Q: What chemical problem does this site on fibroblast growth factor from Panheteroptera pose for a binder?

A: The site mixes exposed aromatic and aliphatic side chains with many lysines and arginines. A binder has to cover greasy surface while leaving the charged groups either paired or in water. Structures and outcomes here all come from computation, with no experimental measurement behind them.

Q: Take these as the starting sequences.

Target: MDEIDDIHYGNPHYGYRMRLFSRTGHHLTILPNEKVLGINDDSGDLAEYEILEFTSAGDVGEVRIRGVYTNLYLSMDEEGNLYGEENPRDEATIFKESTLGQYNTYLSKKYADKNWYVGIKKNGKPKPAHRTALGQNAIKFLPIRIE

Starting 72-residue minibinder: QDDDDDDDDDDPLSPEGIIANIKFAIRVIGHIAAQLYQNPNLSREEFLTLLREEATQFLANMAQDIADEAAQ

How do they meet?

A: The binder's acidic N-terminal loop lies by target K122 and K127. Its first helix crosses target F21, L142 and I144, and its second passes target Q102 and K140. Every mutation is in the binder, and each candidate is built on and compared with the current lead, initially this design.

Q: What does F58->N do in the second helix?

A: It ranks far worse. The phenylalanine rests against target Q102, whereas asparagine finds no lasting partner. Binder M62 gains contact with target R23, and binder D65 hydrogen bonds to target Y103, but these apparently cannot replace a large nonpolar side chain.

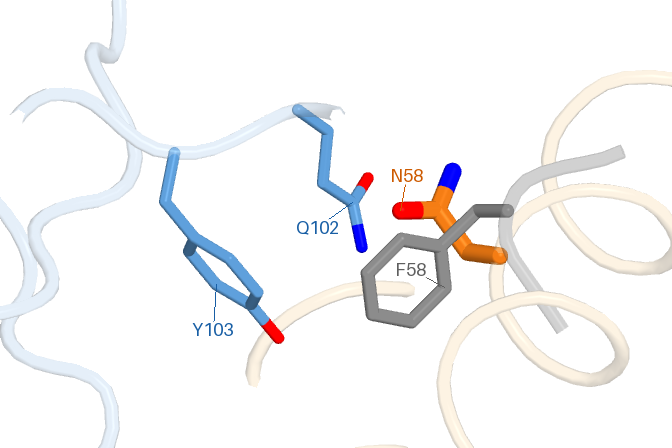
F58->N near target Q102 and Y103, with the old side chain gray, the new one orange and target residues blue. Only one of the repeated predictions is pictured each time, with dashes for its possible hydrogen bonds; the text counts only contacts that most of the models share.

Q: And D3->E, D10->N and F58->Y together?

A: Predicted affinity is lower. Tyrosine keeps the contact with target Q102, but neutralizing position 10 removes a salt bridge to target K122, and position 3 loses its faint touch on target R131. The missing charge is a plausible cause, though the mutations cannot be separated.

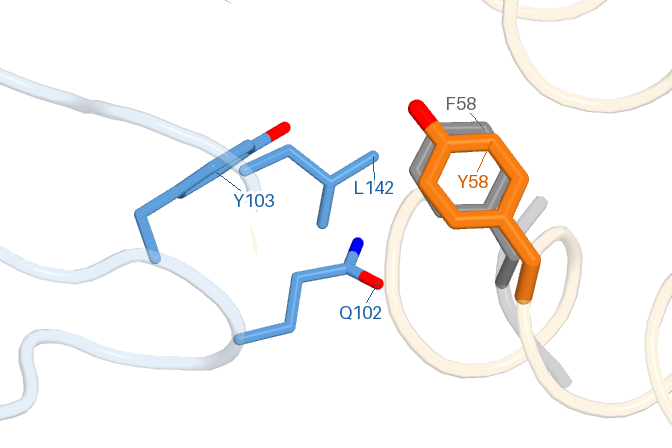
F58->Y beside target Q102, Y103 and L142.

Q: How does F24->L fare in the first helix?

A: It is predicted to be very damaging. The ring lies against target F21, R23 and Y103; leucine keeps F21 and Y103 but trades R23 for L142. The binder moves, losing its D10 salt bridge to target K122 and its R27 hydrogen bond to the target G25 backbone. Hydrophobicity alone seems insufficient here.

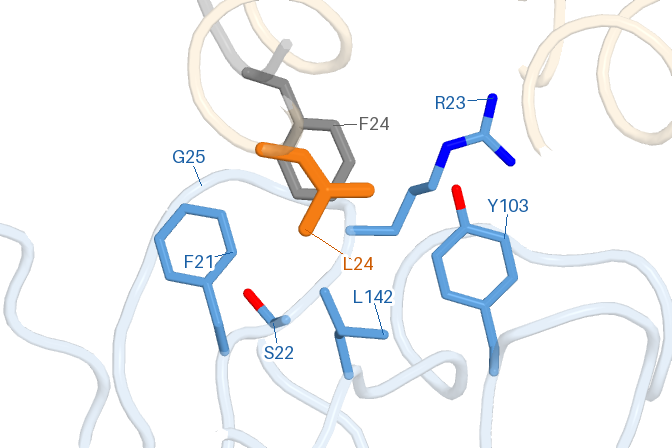
F24->L among target F21, R23, Y103 and L142.

Q: What about R27->F, D65->E and E69->L?

A: This candidate ranks worse. Arginine's hydrogen bonds to the target G25 and N40 backbones and its salt bridge to target D42 give way to ring contacts with target F21, H27 and I144. Leucine drops the salt bridge to target K140, and the binder repositions. E65 gains bonds to target R23 and Y103, but the polar losses probably outweigh them.

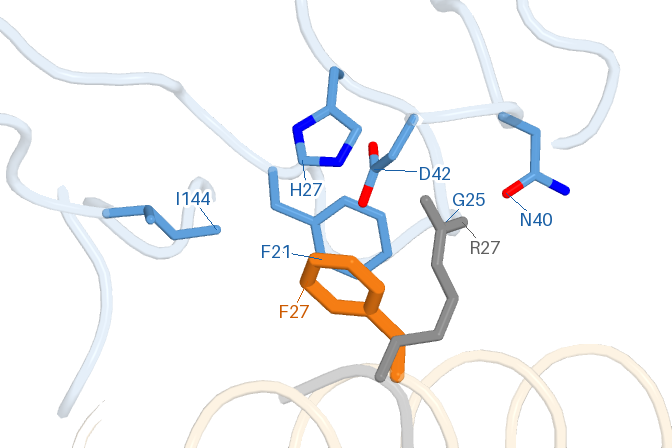
R27->F with target F21, H27, N40, D42 and I144.

Q: Suppose the loops take D6->G and N41->S, and the second helix E54->R?

A: The set is predicted to be advantageous and becomes the current lead. None of these positions held the target before, and now only G6 grazes target K122. The gains are nearby: binder D7 pairs with target R131, the binder D8 backbone bonds to target K122, and binder D9 bonds to the target N137 backbone. Glycine's flexibility may let the loop settle, but its contribution is not isolated.

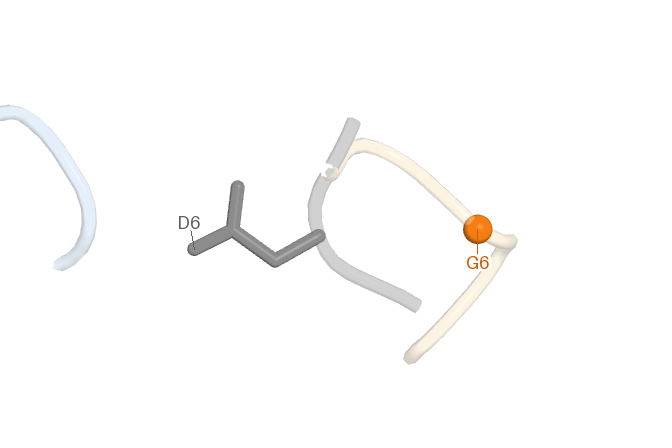
D6->G, with the old binder laid onto the new pose and no target residue near enough to draw.

Q: What happens with D9->E, F24->I and V28->L?

A: Predicted affinity is much lower. Isoleucine leaves the ring's partners, target F21, R23, Y103 and L142, for target T24 and G25. L28 keeps target F21 but loses L142, and E9 lets go of target N137. Even these chemically modest swaps, taken together, appear to spoil the fit of both helix and loop.

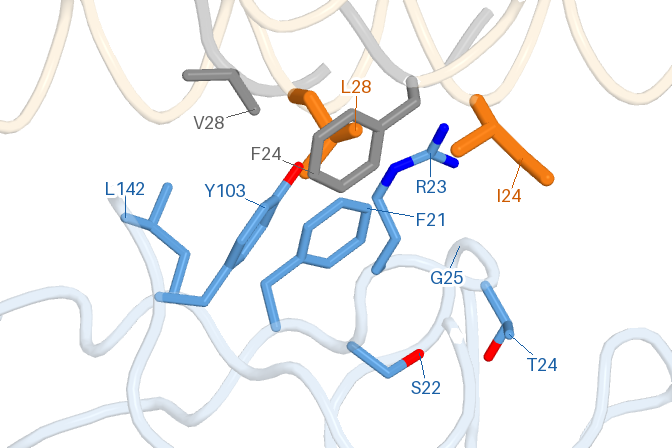
F24->I and V28->L around target F21, R23, T24, G25, Y103 and L142.

Q: Then F24->W, R27->L and Q35->T?

A: The candidate ranks far worse, and no reliable bound arrangement emerges. Tryptophan is bulkier than the original ring, leucine cannot make arginine's bonds to target N40 and D42, and threonine may be too short to reach the target R145 backbone as glutamine does. Any of these could contribute.

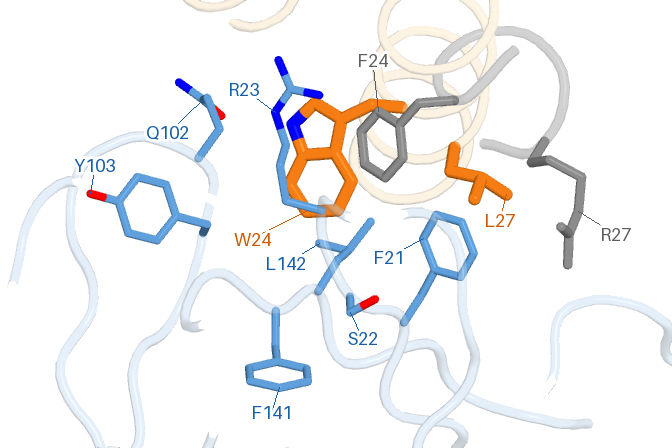
F24->W and R27->L near target F21, R23, Y103 and L142.

Q: What does D65->E do alone?

A: Predicted affinity is higher, so it joins the current lead. Aspartate only skims target Q102 and Y103. Glutamate forms salt bridges with target R23 and K140, and both hydrogen bonds to and leans against target Y103. The extra methylene probably brings the same charge within reach, a benefit hidden in the earlier combination.

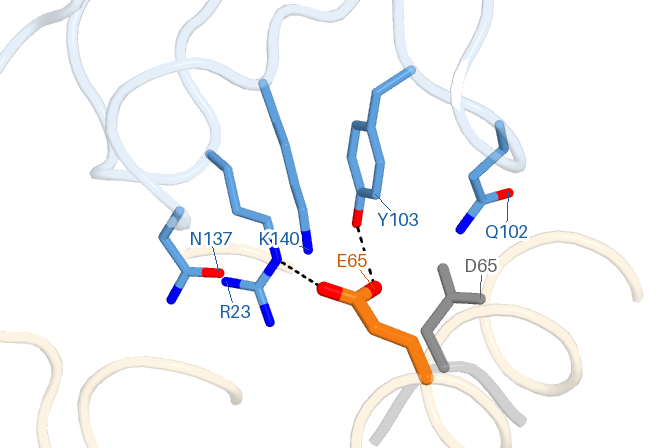
D65->E with target R23, Y103 and K140.

Q: How about D5->E, F24->A and M62->K?

A: Together they are predicted to be severely damaging, leaving the binder's placement uncertain. Before, the D5 backbone bonds to target N123 and M62 lightly brushes target R23 and Q102. Alanine removes the ring that lies among target F21, R23, Y103 and L142, a likely cause, although lysine near target R23 could also add repulsion.

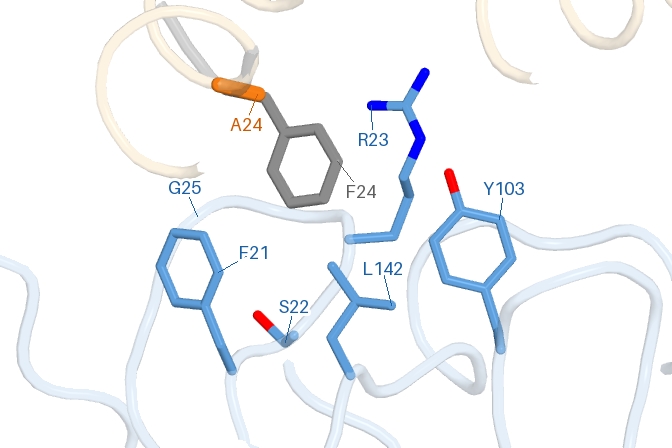
F24->A, laid onto the earlier design's pose, with target F21, R23, Y103 and L142.

Q: What is the effect of H31->L in the first helix?

A: It is predicted to be tolerated, with essentially no change, and the current lead stays. Histidine touches target F21 and I144 and hydrogen bonds to target H27. Leucine makes nonpolar contact with the same residues, which may offset the lost bond.

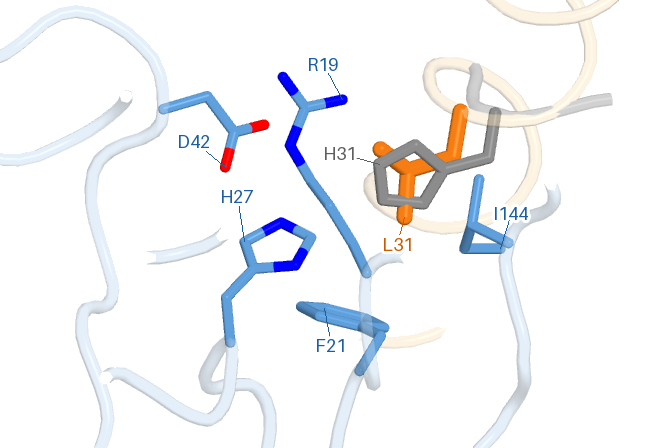
H31->L against target F21, H27 and I144.

Q: And Q35->N, F58->M and E65->Y?

A: These rank far worse, with no dependable model of the complex. They shorten the side chain bonded to the target R145 backbone, remove the ring against target Q102 and L142, and take away the charge between target R23 and K140. How the harm divides among them is unknown.

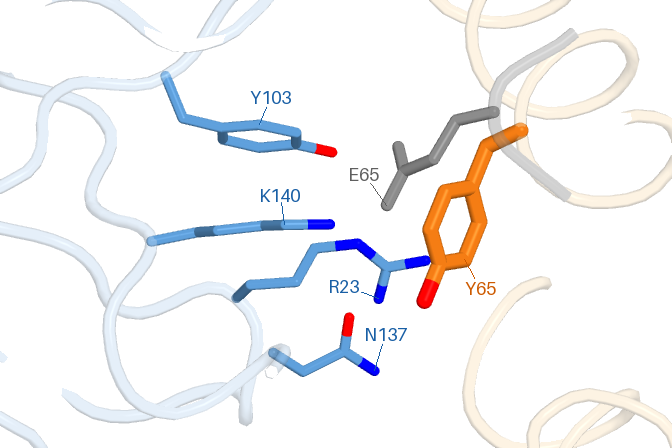
E65->Y, laid onto the earlier design's pose, with target R23, Y103 and K140.

Q: What does Q38->M do, farther along the first helix?

A: Predicted affinity is about the same. Glutamine sits at the fringe of target R145, I146 and E147, while methionine settles against I146, and binder R27 adds contact with target N40. This peripheral packing seems to bring little, and the mutation is not kept.

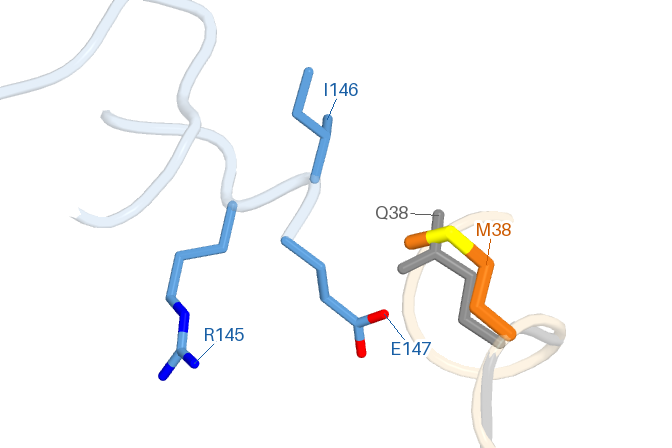
Q38->M beside target R145, I146 and E147.

Q: What follows from N21->H, R27->D and N61->Y?

A: The combination is predicted to be strongly damaging. Histidine loses the hydrogen bond to target R23. Aspartate still touches target F21 but gives up the bonds to target N40 and D42, and may repel the latter. Y61 contacts target Q102 and Y103, yet the binder's acidic loop loses contacts with target K121, K122 and K127. Charge reversal is a reasonable but unproven suspect.

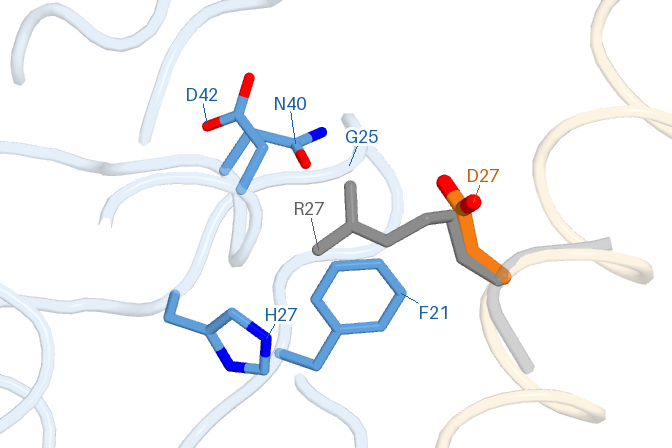
R27->D with target F21, N40 and D42.

Q: How does F24->M compare?

A: It ranks far worse. Methionine reaches the same target residues, F21, R23, Y103 and L142, but the binder shifts and its loop loses bonds to target K127 and N137. As with leucine, the inference is that phenylalanine's flat, rigid shape matters beyond which neighbors it touches.

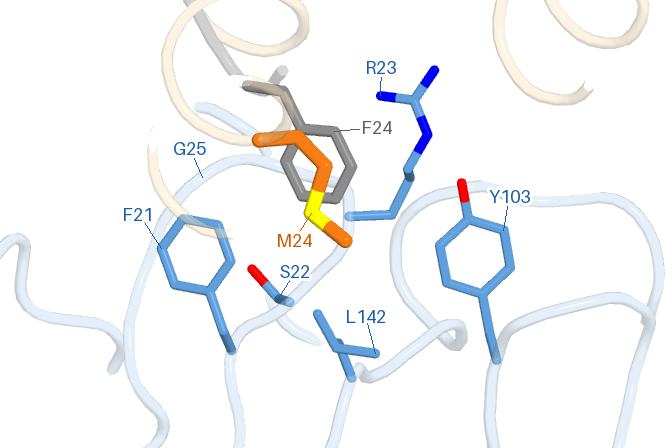
F24->M among target F21, R23, Y103 and L142.

Q: What about D11->P, H31->L and M62->L?

A: This candidate ranks better, and all three enter the current lead. L31 again exchanges the hydrogen bond to target H27 for nonpolar contact. Position 11 has no persistent partner before or after, and L62 adds only a light touch on target Y103. Since H31->L alone is neutral, the other mutations or the combination presumably matter. Proline might stiffen the loop, but the contacts do not explain the gain.

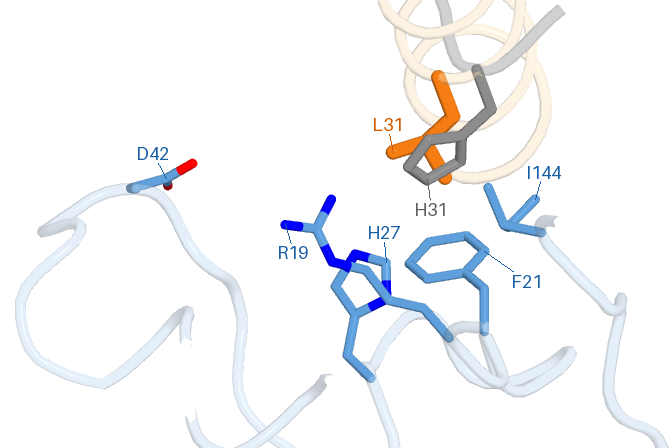
H31->L with target F21, H27 and I144.

Q: And D2->N near the N-terminus?

A: The ranking is essentially unchanged, so it is not adopted. Neither side chain engages the target consistently, which suggests that this particular charge is dispensable.

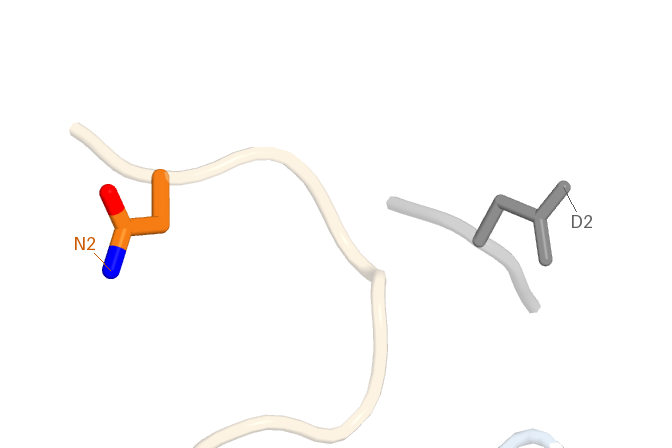
D2->N, with the old binder laid onto the new pose and no target residue within drawing range.

Q: What does G6->A do?

A: It is predicted to be tolerated without benefit, and glycine stays. The backbone hydrogen bond to target K122 survives, and the methyl group meets target N123. Binder D3 gains a bond to that asparagine, while binder D5 loses its links to target K121 and N123. The exchanges seem to cancel, so glycine's special flexibility appears unnecessary.

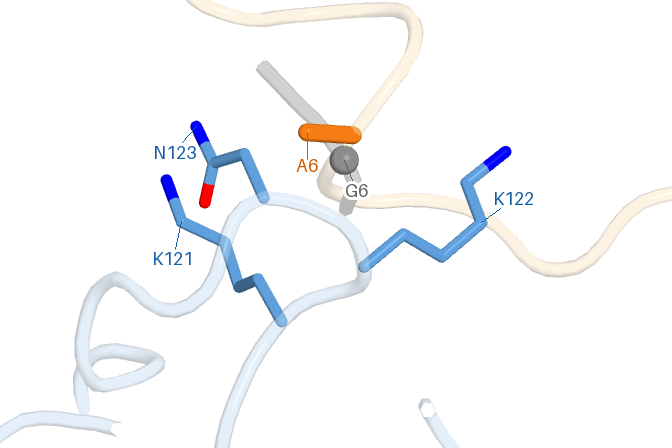
G6->A next to target K121, K122 and N123.

Q: How do D4->E, F24->A and L31->I fare?

A: Predicted affinity is far lower, and no trustworthy binding geometry is found. D4 only grazes target K122 beforehand, whereas F24 covers target F21, R23 and Y103, and L31 covers target F21, H27 and I144. Losing the ring is the likeliest explanation, though beta-branched isoleucine may also suit the helix less well.

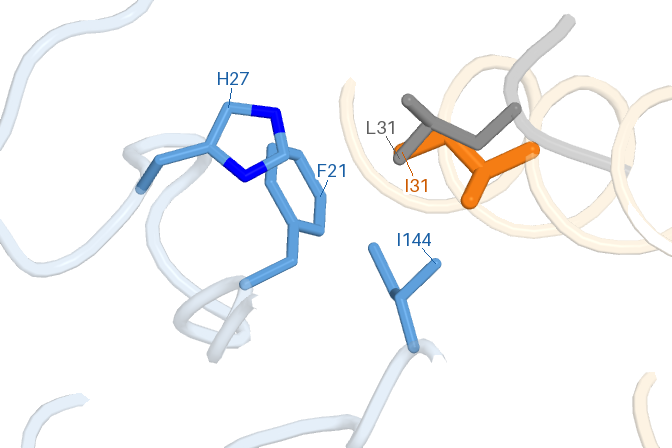
L31->I with target F21, H27 and I144.

Q: Which design is best overall?

A: The one carrying D6->G, D11->P, H31->L, N41->S, E54->R, M62->L and D65->E. It ranks far better than the start, and its interface is predicted with confidence.

Final sequence: QDDDDGDDDDPPLSPEGIIANIKFAIRVIGLIAAQLYQNPSLSREEFLTLLRERATQFLANLAQEIADEAAQ

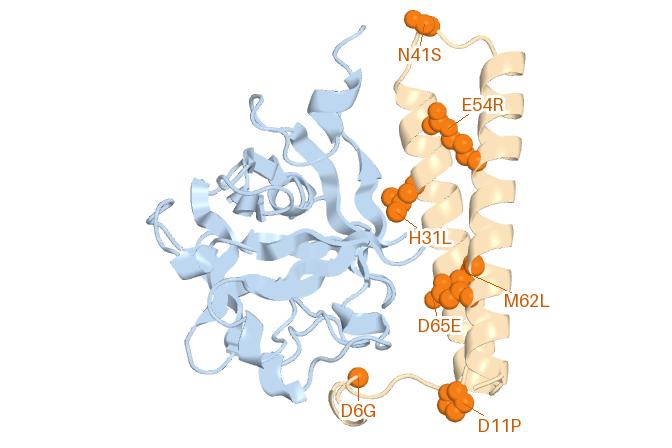
The final complex, with the target pale blue, the binder pale orange and side chains that differ from the start as orange spheres.

Q: What does this target want from a binder?

A: The predictions favor phenylalanine at binder position 24, against target F21, R23 and Y103, with V28 and leucine or histidine at 31 extending the cover over target L142 and I144. They also favor keeping binder F58 against target Q102.

Around that core, they favor polar side chains with enough reach. Glutamate at binder position 65, between target R23 and K140, is the clearest case. Binder N21, R27, Q35, N61 and E69 bond to target R23, N40, R145, Q102 and K140 respectively, although these change only in groups, so their individual worth is less certain. The loop is favored with a small residue at 6 and aspartates at 7, 9 and 10, facing target K127, R131, N137 and K122.

The changes to avoid, by these predictions, are swapping F24 for another hydrophobic residue, making position 58 small and polar, and stripping charges that have partners on the target.